Client: A tryptophan on one of the target's helices stands out in this site. The target is a GyrI-like domain-containing protein from Bacillaceae, possibly just one domain of it, and the binder is a 65-residue minibinder.

Target sequence: MKHTIVERDAFQVAGIKKEISCDNEDKDIQLLWGEATKSGIADLLVQLNNGQINGLLAIYDNYNETQNTWDYWIATQFHGNVPDELSSFEVPPSRWVVFEVHGLIPEAIENVWKQIDSGWLPSNGYETADIASLEVYKEFYPYHSDSYSEIWVPIR

Starting binder: MKRRFSFFSSALAAALFMLINAIYIRFGVKFDDEFIDSINDMSDEELRKALDELYEKYVKPDEEQ

Predicted complex (target, then binder):
């Protein structure tokens, strides 16, 4: 898989979040994107972005083994006073494997995740850090065969 | 067992919502609430068709100009 290793200091993200069940993940995510679209929050997030990571972020954090749930965010990197309608948190400093994702969404994203899940990190000598993972949507049109996105997996 | 590596990424509907937001930001075209609400009931085939139609209408002409 095409990838790079990057190091980033801690950074703040701002957005909306939802606890999603792994048993109903697609529906929970779909509903949150619909809310962000109708409310204008997705537009707000694009305008707020002022960090090195450009675009909208889908963030998976805080896996709960007991309930089989994640915290899922629709967010952007933003440093400053966070609007009242948004939540925020700080992503700790980390090294990252940045996987290149080329092609149509969701198929391209799913195919890269499947390869990651098949043991790519340990096979390449990496150990995952226990912090958030990111999907980075730098292009606003993730529906073209040439479309580009990224998956950021934190490593120790 | 960790579930962190079993991400099923953005749904096809999420991609359509992203495109709708991009069209609004770039072209000032706002889709009505009835259409946005209908996305929640679309099948995967309907979602892909909608993505293709919006891409062909708004994105492809802009990229080729």
């Amino acid at each position: 898989m095409k990838h790079t290793i990057v190091e980033r200091d801690a950074f703040q993200v701002a957005g909306i979040k939802k606890e999603i069940s792994c048993d109903n993940e697609d529906k929970d995510i779909q509903l949150l994107w619909g809310e962000a679209t109708k409310s204008g929050i997705a537009d707000l997030l694009v305008q707020l972005n002022n960090g090195q990571i450009n675009g909208l972020l889908a963030i998976y954090d805080n896996y709960n083994e007991t309930q089989n749930t994640w915290d899922y965010w629709i967010a952007t990197q933003f440093h400053g006073n966070v609007p009242d309608e948004l939540s925020s948190f700080e992503v700790p400093p980390s090294r990252w494997v940045v996987f290149e994702v080329h092609g149509l969404i969701p198929e391209a994203i799913e195919n890269v995740w499947k390869q990651i899940d098949s043991g790519w990190l340990p096979s390449n000598g990496y150990e995952t850090a226990d912090i958030a993972s990111l999907e980075v949507y730098k292009e606003f049109y993730p529906y073209h065969s040439d479309s580009y996105s990224e998956i950021w997996v934190p490593i120790r | 067992m960790k579930r962190r590596f079993s991400f099923f990424s953005s749904a096809l509907a999420a991609a359509l919502f992203m495109l709708i937001n991009a069209i609004y930001i770039r072209f000032g075209v706002k889709f009505d609430d009835e259409f946005i609400d209908s996305i929640n009931d679309m099948s995967d085939e309907e979602l892909r068709k909608a993505l293709d139609e919006l891409y062909e209408k708004y994105v492809k002409p802009d990229e080729e100009q």

Consultant: Every gain, loss and unchanged result here is a computational estimate, as is every structure; nothing is measured. Binder helix 1 lies across that tryptophan, target W33. Helix 2 runs beside target Q30 and K38, and helix 3 meets the target loop around Y143. Each step makes substitutions in the template, the best binder so far.

Client: What happens with D37→Y in helix 2 and Y55→M in helix 3?

Consultant: The pair is computed to be unfavorable. In the template, D37 forms a salt bridge with target K38, while Y55 rests against target Y143 and hydrogen-bonds to H144. The variant cannot be placed reliably, so its contacts are unknown. Losing those polar interactions may matter, but neither substitution can be singled out.

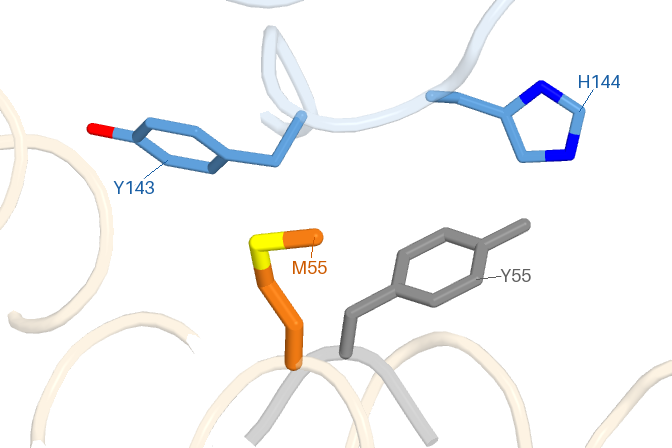
Y55→M beside target Y143 and H144, with the old side chain gray, the new one orange and target residues blue. Each close-up shows one of several predicted models, with close polar atoms joined by dashes; some don't hold up in repeat predictions, and the text doesn't count them.

Client: And I36→L in helix 2 with R48→F in helix 3?

Consultant: The prediction hardly moves, so the template stays. Leucine meets target T37 and K38 just as isoleucine does. Phenylalanine gives up the salt bridge to target E107 and only grazes Y143, which suggests that this bridge is dispensable.

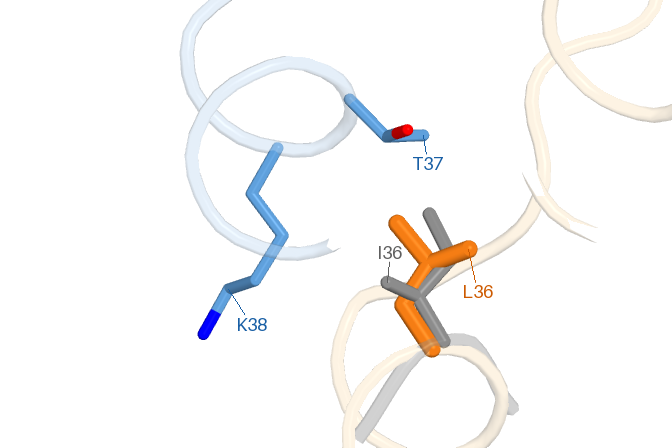
I36→L with target T37 and K38.

Client: What about F7→T in the N-terminal loop and S9→Y in helix 1?

Consultant: They are computed to be neutral. Position 7 stays marginal to the interface. Serine only brushes target D26, whereas the larger tyrosine reaches target E135 and Y137, yet the added contact brings no net benefit.

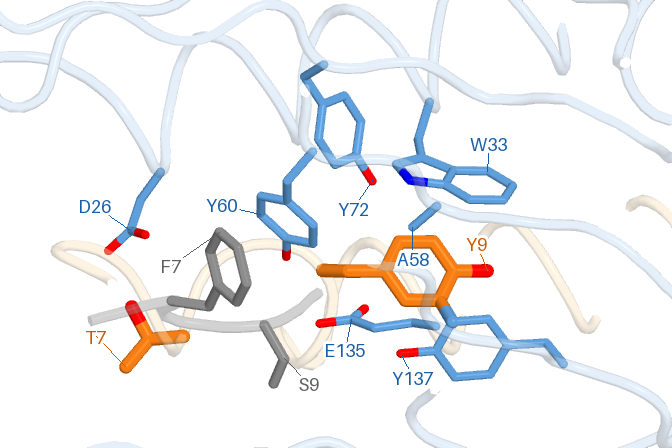
S9→Y and F7→T among target residues including D26, Y60, E135 and Y137.

Client: How do I39→N in helix 2 and Y55→S fare?

Consultant: Predicted stability is about the same. The binder shifts, and N39 makes a backbone hydrogen bond with target Q30, which isoleucine scarcely reaches. Serine loses tyrosine's hold on target Y143 and H144. New contacts, including binder R4 against target W113, may compensate.

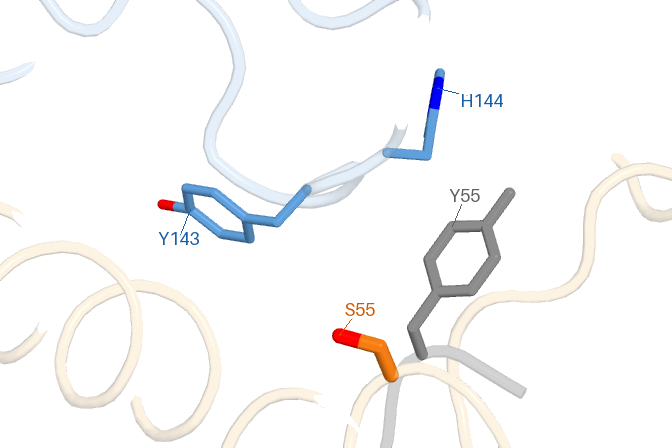
Y55→S with target Y143 and H144.

Client: Suppose F7→L comes with A14→D in helix 1?

Consultant: Neither gain nor loss is predicted. Leucine loses phenylalanine's faint contact with target Y60 and W113. Aspartate sits against target W33 as alanine does. A charge beside an aromatic ring can be costly, but seems tolerated here, even as some packing elsewhere slips.

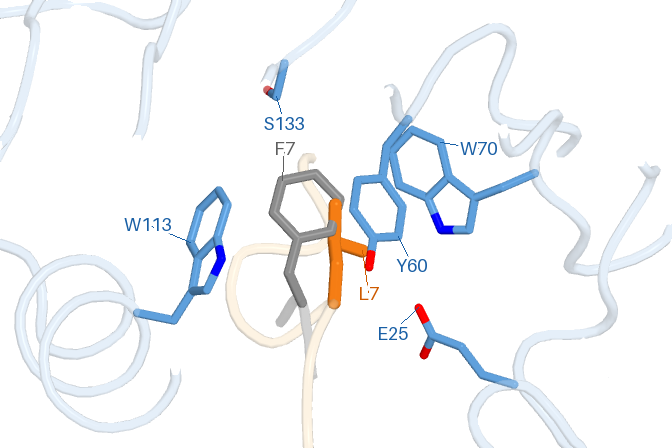
F7→L near target residues including Y60, W70 and W113.

Client: What of M1→L at the N terminus with D37→E?

Consultant: This step is computed to be neutral too. Methionine only skims target Y63, and leucine finds no lasting partner. Glutamate preserves the salt bridge with target K38, so either acidic side chain appears to suit that lysine.

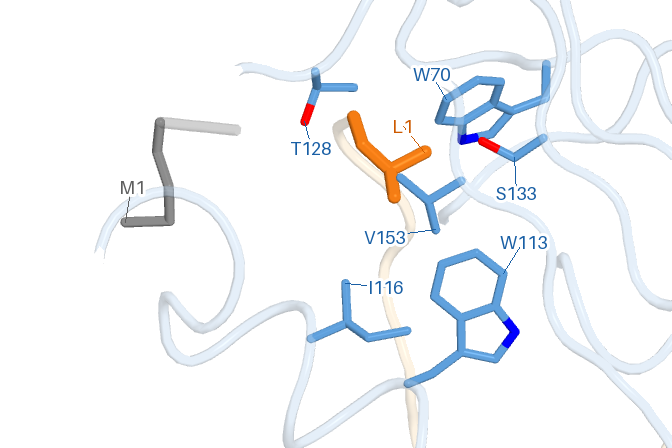
M1→L, with the old binder overlaid on the new pose, near target W70, W113 and I116.

Client: And F8→Y in the loop with N40→D in helix 2?

Consultant: The estimate stays level. Phenylalanine hardly reaches target D26, while tyrosine lies against target P106 and hydrogen-bonds with E107 and, through backbone, E110. Aspartate keeps the bonds to target Q30 but loses K27 and L31. These changes may offset each other.

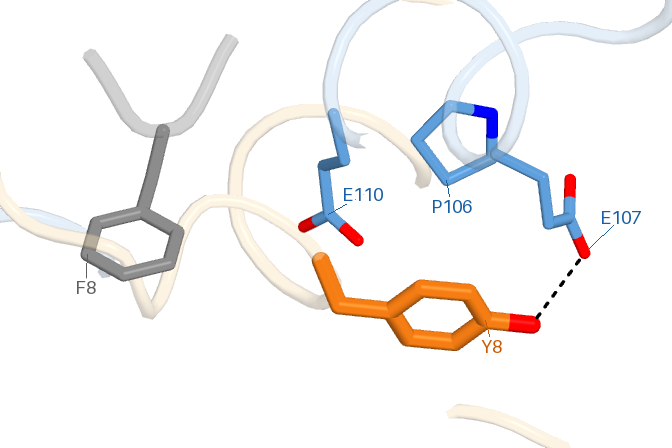
F8→Y, with the old binder overlaid on the new pose, beside target P106, E107 and E110.

Client: What does F8→S do alongside R48→K?

Consultant: No appreciable change is predicted, and the starting binder remains the template. Serine's hydroxyl suits a carboxylate, and it hydrogen-bonds with target D26, which phenylalanine only skirts. Lysine keeps the positive charge but loses the bridge to target E107.

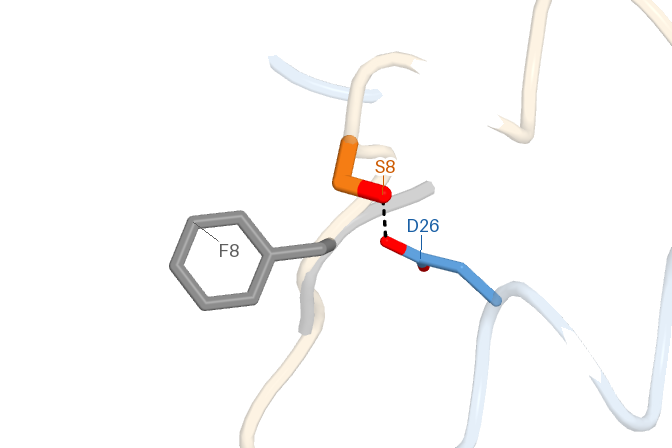
F8→S, with the old binder overlaid on the new pose, beside target D26.

Client: How about S10→A in helix 1 with I36→L?

Consultant: That is a predicted gain, and both enter the template. Serine has no steady partner, whereas alanine settles against target D26. L36 retains target T37 and K38. Since I36→L also appears in a neutral pair, alanine is the likelier contributor, perhaps helped by its preference for helices, but it is never tested alone.

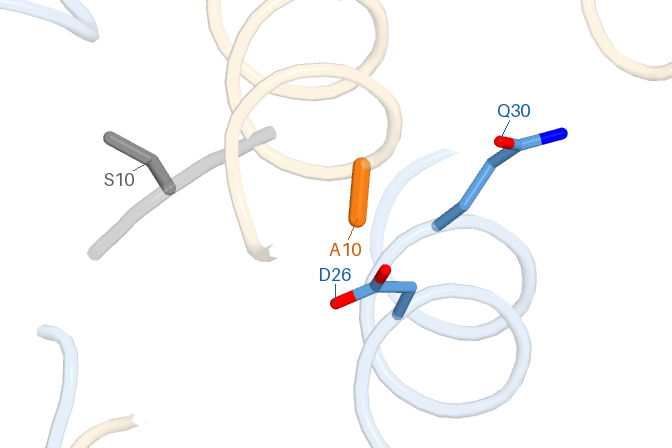
S10→A, with the old binder overlaid on the new pose, beside target D26 and Q30.

Client: What follows from M18→Y and N21→A, both in helix 1?

Consultant: They are predicted to destabilize the complex greatly, and neither is kept. Flexible methionine fits against target W33 and Y137. Tyrosine leaves both for target L56, E139, F140 and P142. Alanine loses asparagine's hydrogen bond to target T37 and most of its packing. A rigid ring may fit poorly at 18, alanine may be too small at 21, or both.

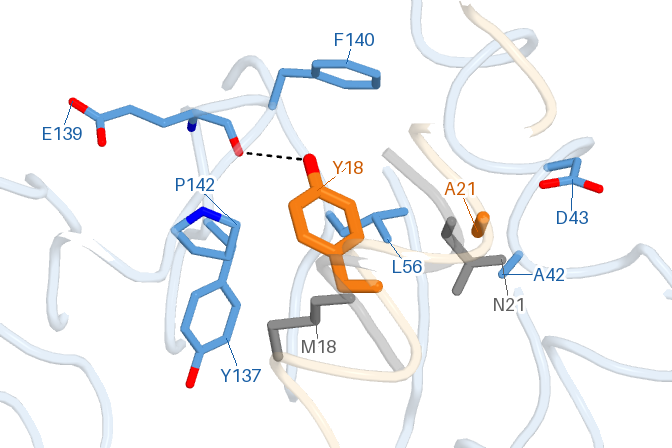
M18→Y and N21→A among target residues including A42, L56, Y137 and F140.

Client: And A11→L in helix 1 with N40→P?

Consultant: These are computed to be favorable and are carried forward. Alanine reaches only target P106, while leucine extends to I109 and E110, plausibly burying more nonpolar surface. Proline trades hydrogen bonds with target Q30 for packing against Q30 and L31 and a backbone bond with K27. Binder D41 also gains a salt bridge to target K27. Either substitution could be responsible.

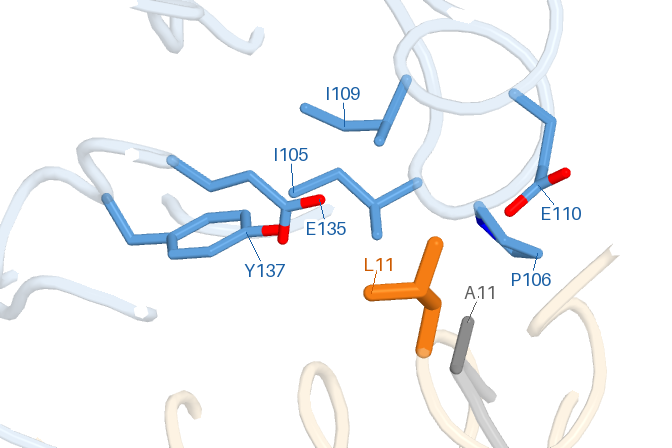
A11→L among target residues including P106, I109 and E110.

Client: What about K2→F and F8→S together in the loop?

Consultant: The pair is predicted to stabilize the complex and joins the template. Lysine merely grazes target W70, whereas phenylalanine rests on target T128. In the preceding template F8 contacts target P106 and E107; serine keeps P106 and adds a backbone hydrogen bond with E110. Binder L19 also meets target Y141. F8→S belongs to an earlier neutral pair, but the template differs, so credit remains uncertain.

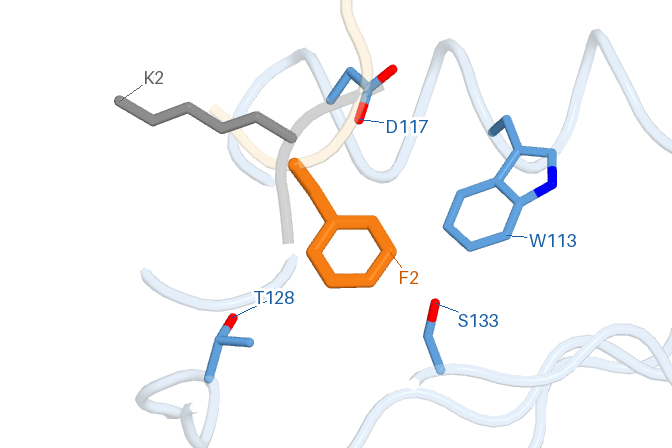
K2→F with target W113, D117, T128 and S133.

Client: How does N21→T do with L47→K in helix 3?

Consultant: It gives a predicted gain, and both substitutions are kept. Threonine stays against target A42 and D43, though it loses the hydrogen bond that asparagine now makes to the D43 backbone. L47 has no stable target contact, but lysine's long, polar side chain donates a hydrogen bond to target Q30. That bond may help, as may the new contact between binder L19 and target Y143.

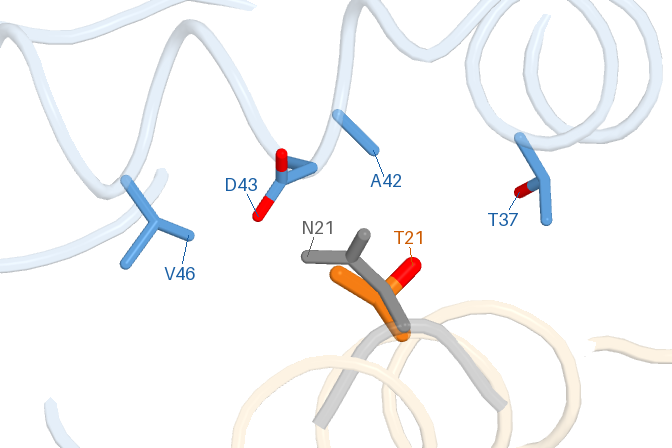
N21→T with target T37, A42, D43 and V46.

Client: And R3→F in the loop with R48→K?

Consultant: The computed effect is negligible, so the template stands. Arginine at 3 lies along target Y60, W113 and D117; phenylalanine moves to target Y63 and W70, apparently an even trade. This time K48 retains the salt bridge to target E107.

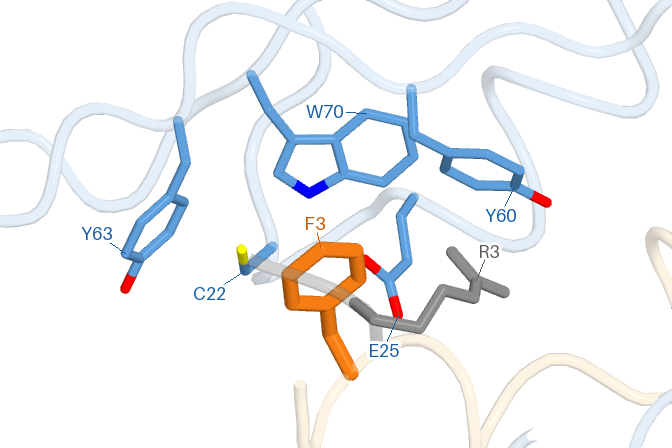
R3→F, with the old binder overlaid on the new pose, near target Y60, Y63 and W70.

Client: What comes of S6→N in the loop and P40→W?

Consultant: A predicted loss, and both are dropped. Position 6 stays at the fringe, near target E25. Tryptophan meets target K27, Q30 and L31 as proline does, but binder D41 loses its salt bridge to K27. The bulky ring, or the loss of proline's rigidity, may disturb the local geometry.

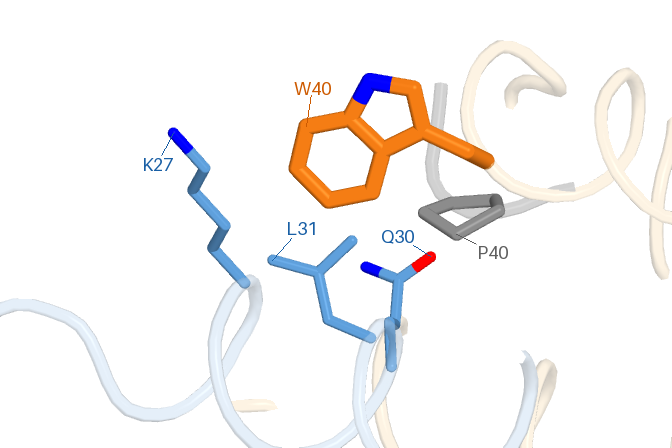
P40→W with target K27, Q30 and L31.

Client: How about L12→Q in helix 1 with E63→R in helix 3?

Consultant: They come out neutral in the prediction and are not kept. Glutamine preserves leucine's contact with target P106. Glutamate only skims target H144, while arginine forms a salt bridge with target D146. Such a peripheral bridge may add little because water competes for the charges.

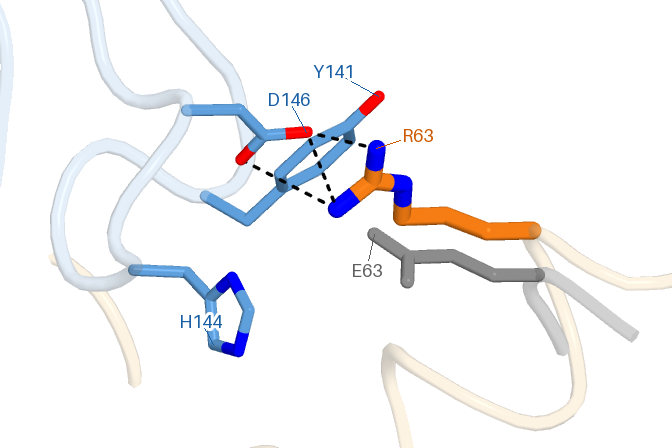
E63→R with target Y141, H144 and D146.

Client: And M1→I with Y55→W?

Consultant: Computed stability is essentially unchanged, and the template stays. Position 1 remains marginal. Tryptophan keeps target Y143 but loses H144, while binder D52 gains a hydrogen bond to target Y143 and binder L19 parts from it. With serine also tolerated, position 55 does not seem to require tyrosine.

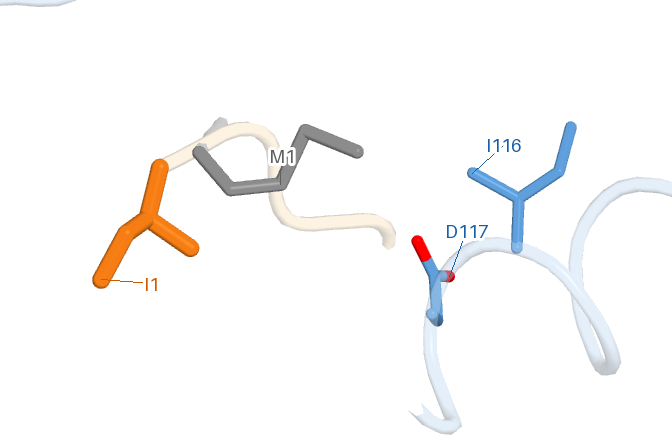
M1→I with target I116 and D117.

Client: What happens with I39→R and, in helix 3, V59→L?

Consultant: This step is computed to be strongly unfavorable. Isoleucine only brushes target Q30, and arginine finds no steady partner. Leucine meets target Y141 as valine does. Binder R3, L19 and L36 lose contacts with target Y60, Y143 and T37, respectively, though hydrogen bonds appear elsewhere. The contacts do not readily explain so large a loss.

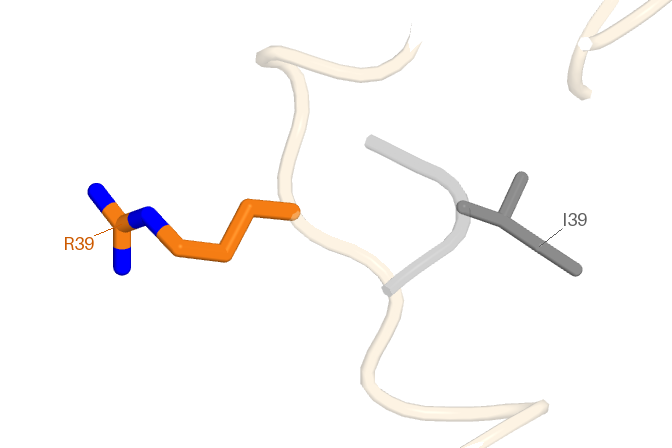
I39→R, with the old binder overlaid on the new pose and no target residue near enough to draw.

Client: What about F7→K in the loop with D41→I in helix 2?

Consultant: The pair is computed to be neutral, so the template is unchanged. Phenylalanine at 7 now rests against target E110, while lysine lies against target D26 instead. Isoleucine cannot form aspartate's salt bridge with target K27 and scarcely reaches that lysine. The bridge may be dispensable, or offset by new contacts such as binder R48 against target P106.

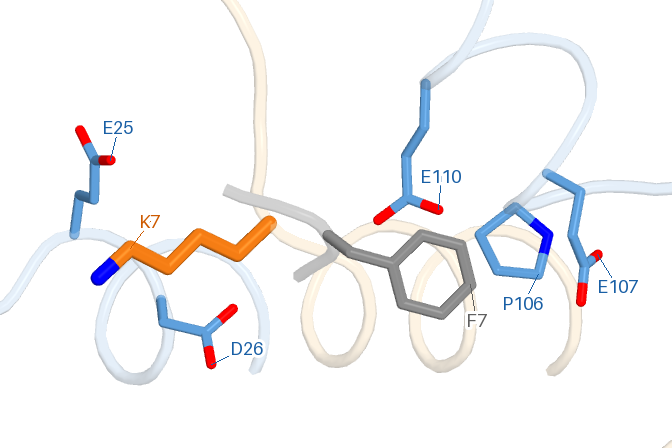
F7→K among target E25, D26, P106, E107 and E110.

Client: Which design is best overall?

Consultant: The template carrying K2→F, F8→S, S10→A, A11→L, N21→T, I36→L, N40→P and L47→K. It shows a large predicted gain over the start, and its interface is modelled with confidence.

Final binder: MFRRFSFSSALLAAALFMLITAIYIRFGVKFDDEFLDSIPDMSDEEKRKALDELYEKYVKPDEEQ

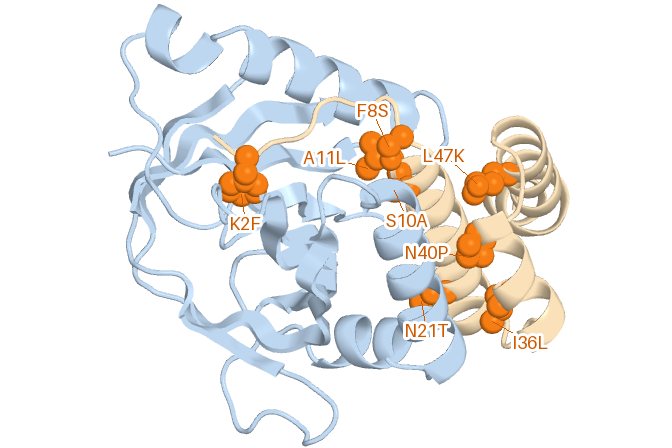
The final complex, with the target pale blue, the binder pale orange and side chains that differ from the start as orange spheres.

Client: So what does this target want from a binder?

Consultant: The predictions favor a largely nonpolar helix 1: F17 and flexible M18 against target W33, L11 against target P106 and I109, and L19 and A22 along the target's aromatic loop. Small A10 fits beside target D26 and I29, and compact T21 beside target A42 and D43.

Around that core, they favor an acid at binder 37 for target K38, proline at 40 against target K27, Q30 and L31, and a hydrogen-bond donor at 47 for target Q30. In the binder's loop, F2 ends up against target Y63 and S8 bonds through backbone with target E110. Binder positions 1, 7, 41 and 48 appear permissive.

The combinations to avoid are tyrosine at 18 with alanine at 21, arginine at 39 with leucine at 59 and, less severely, tryptophan at 40 with asparagine at 6, or tyrosine at 37 with methionine at 55. Because substitutions come in pairs, each single-position preference remains an inference.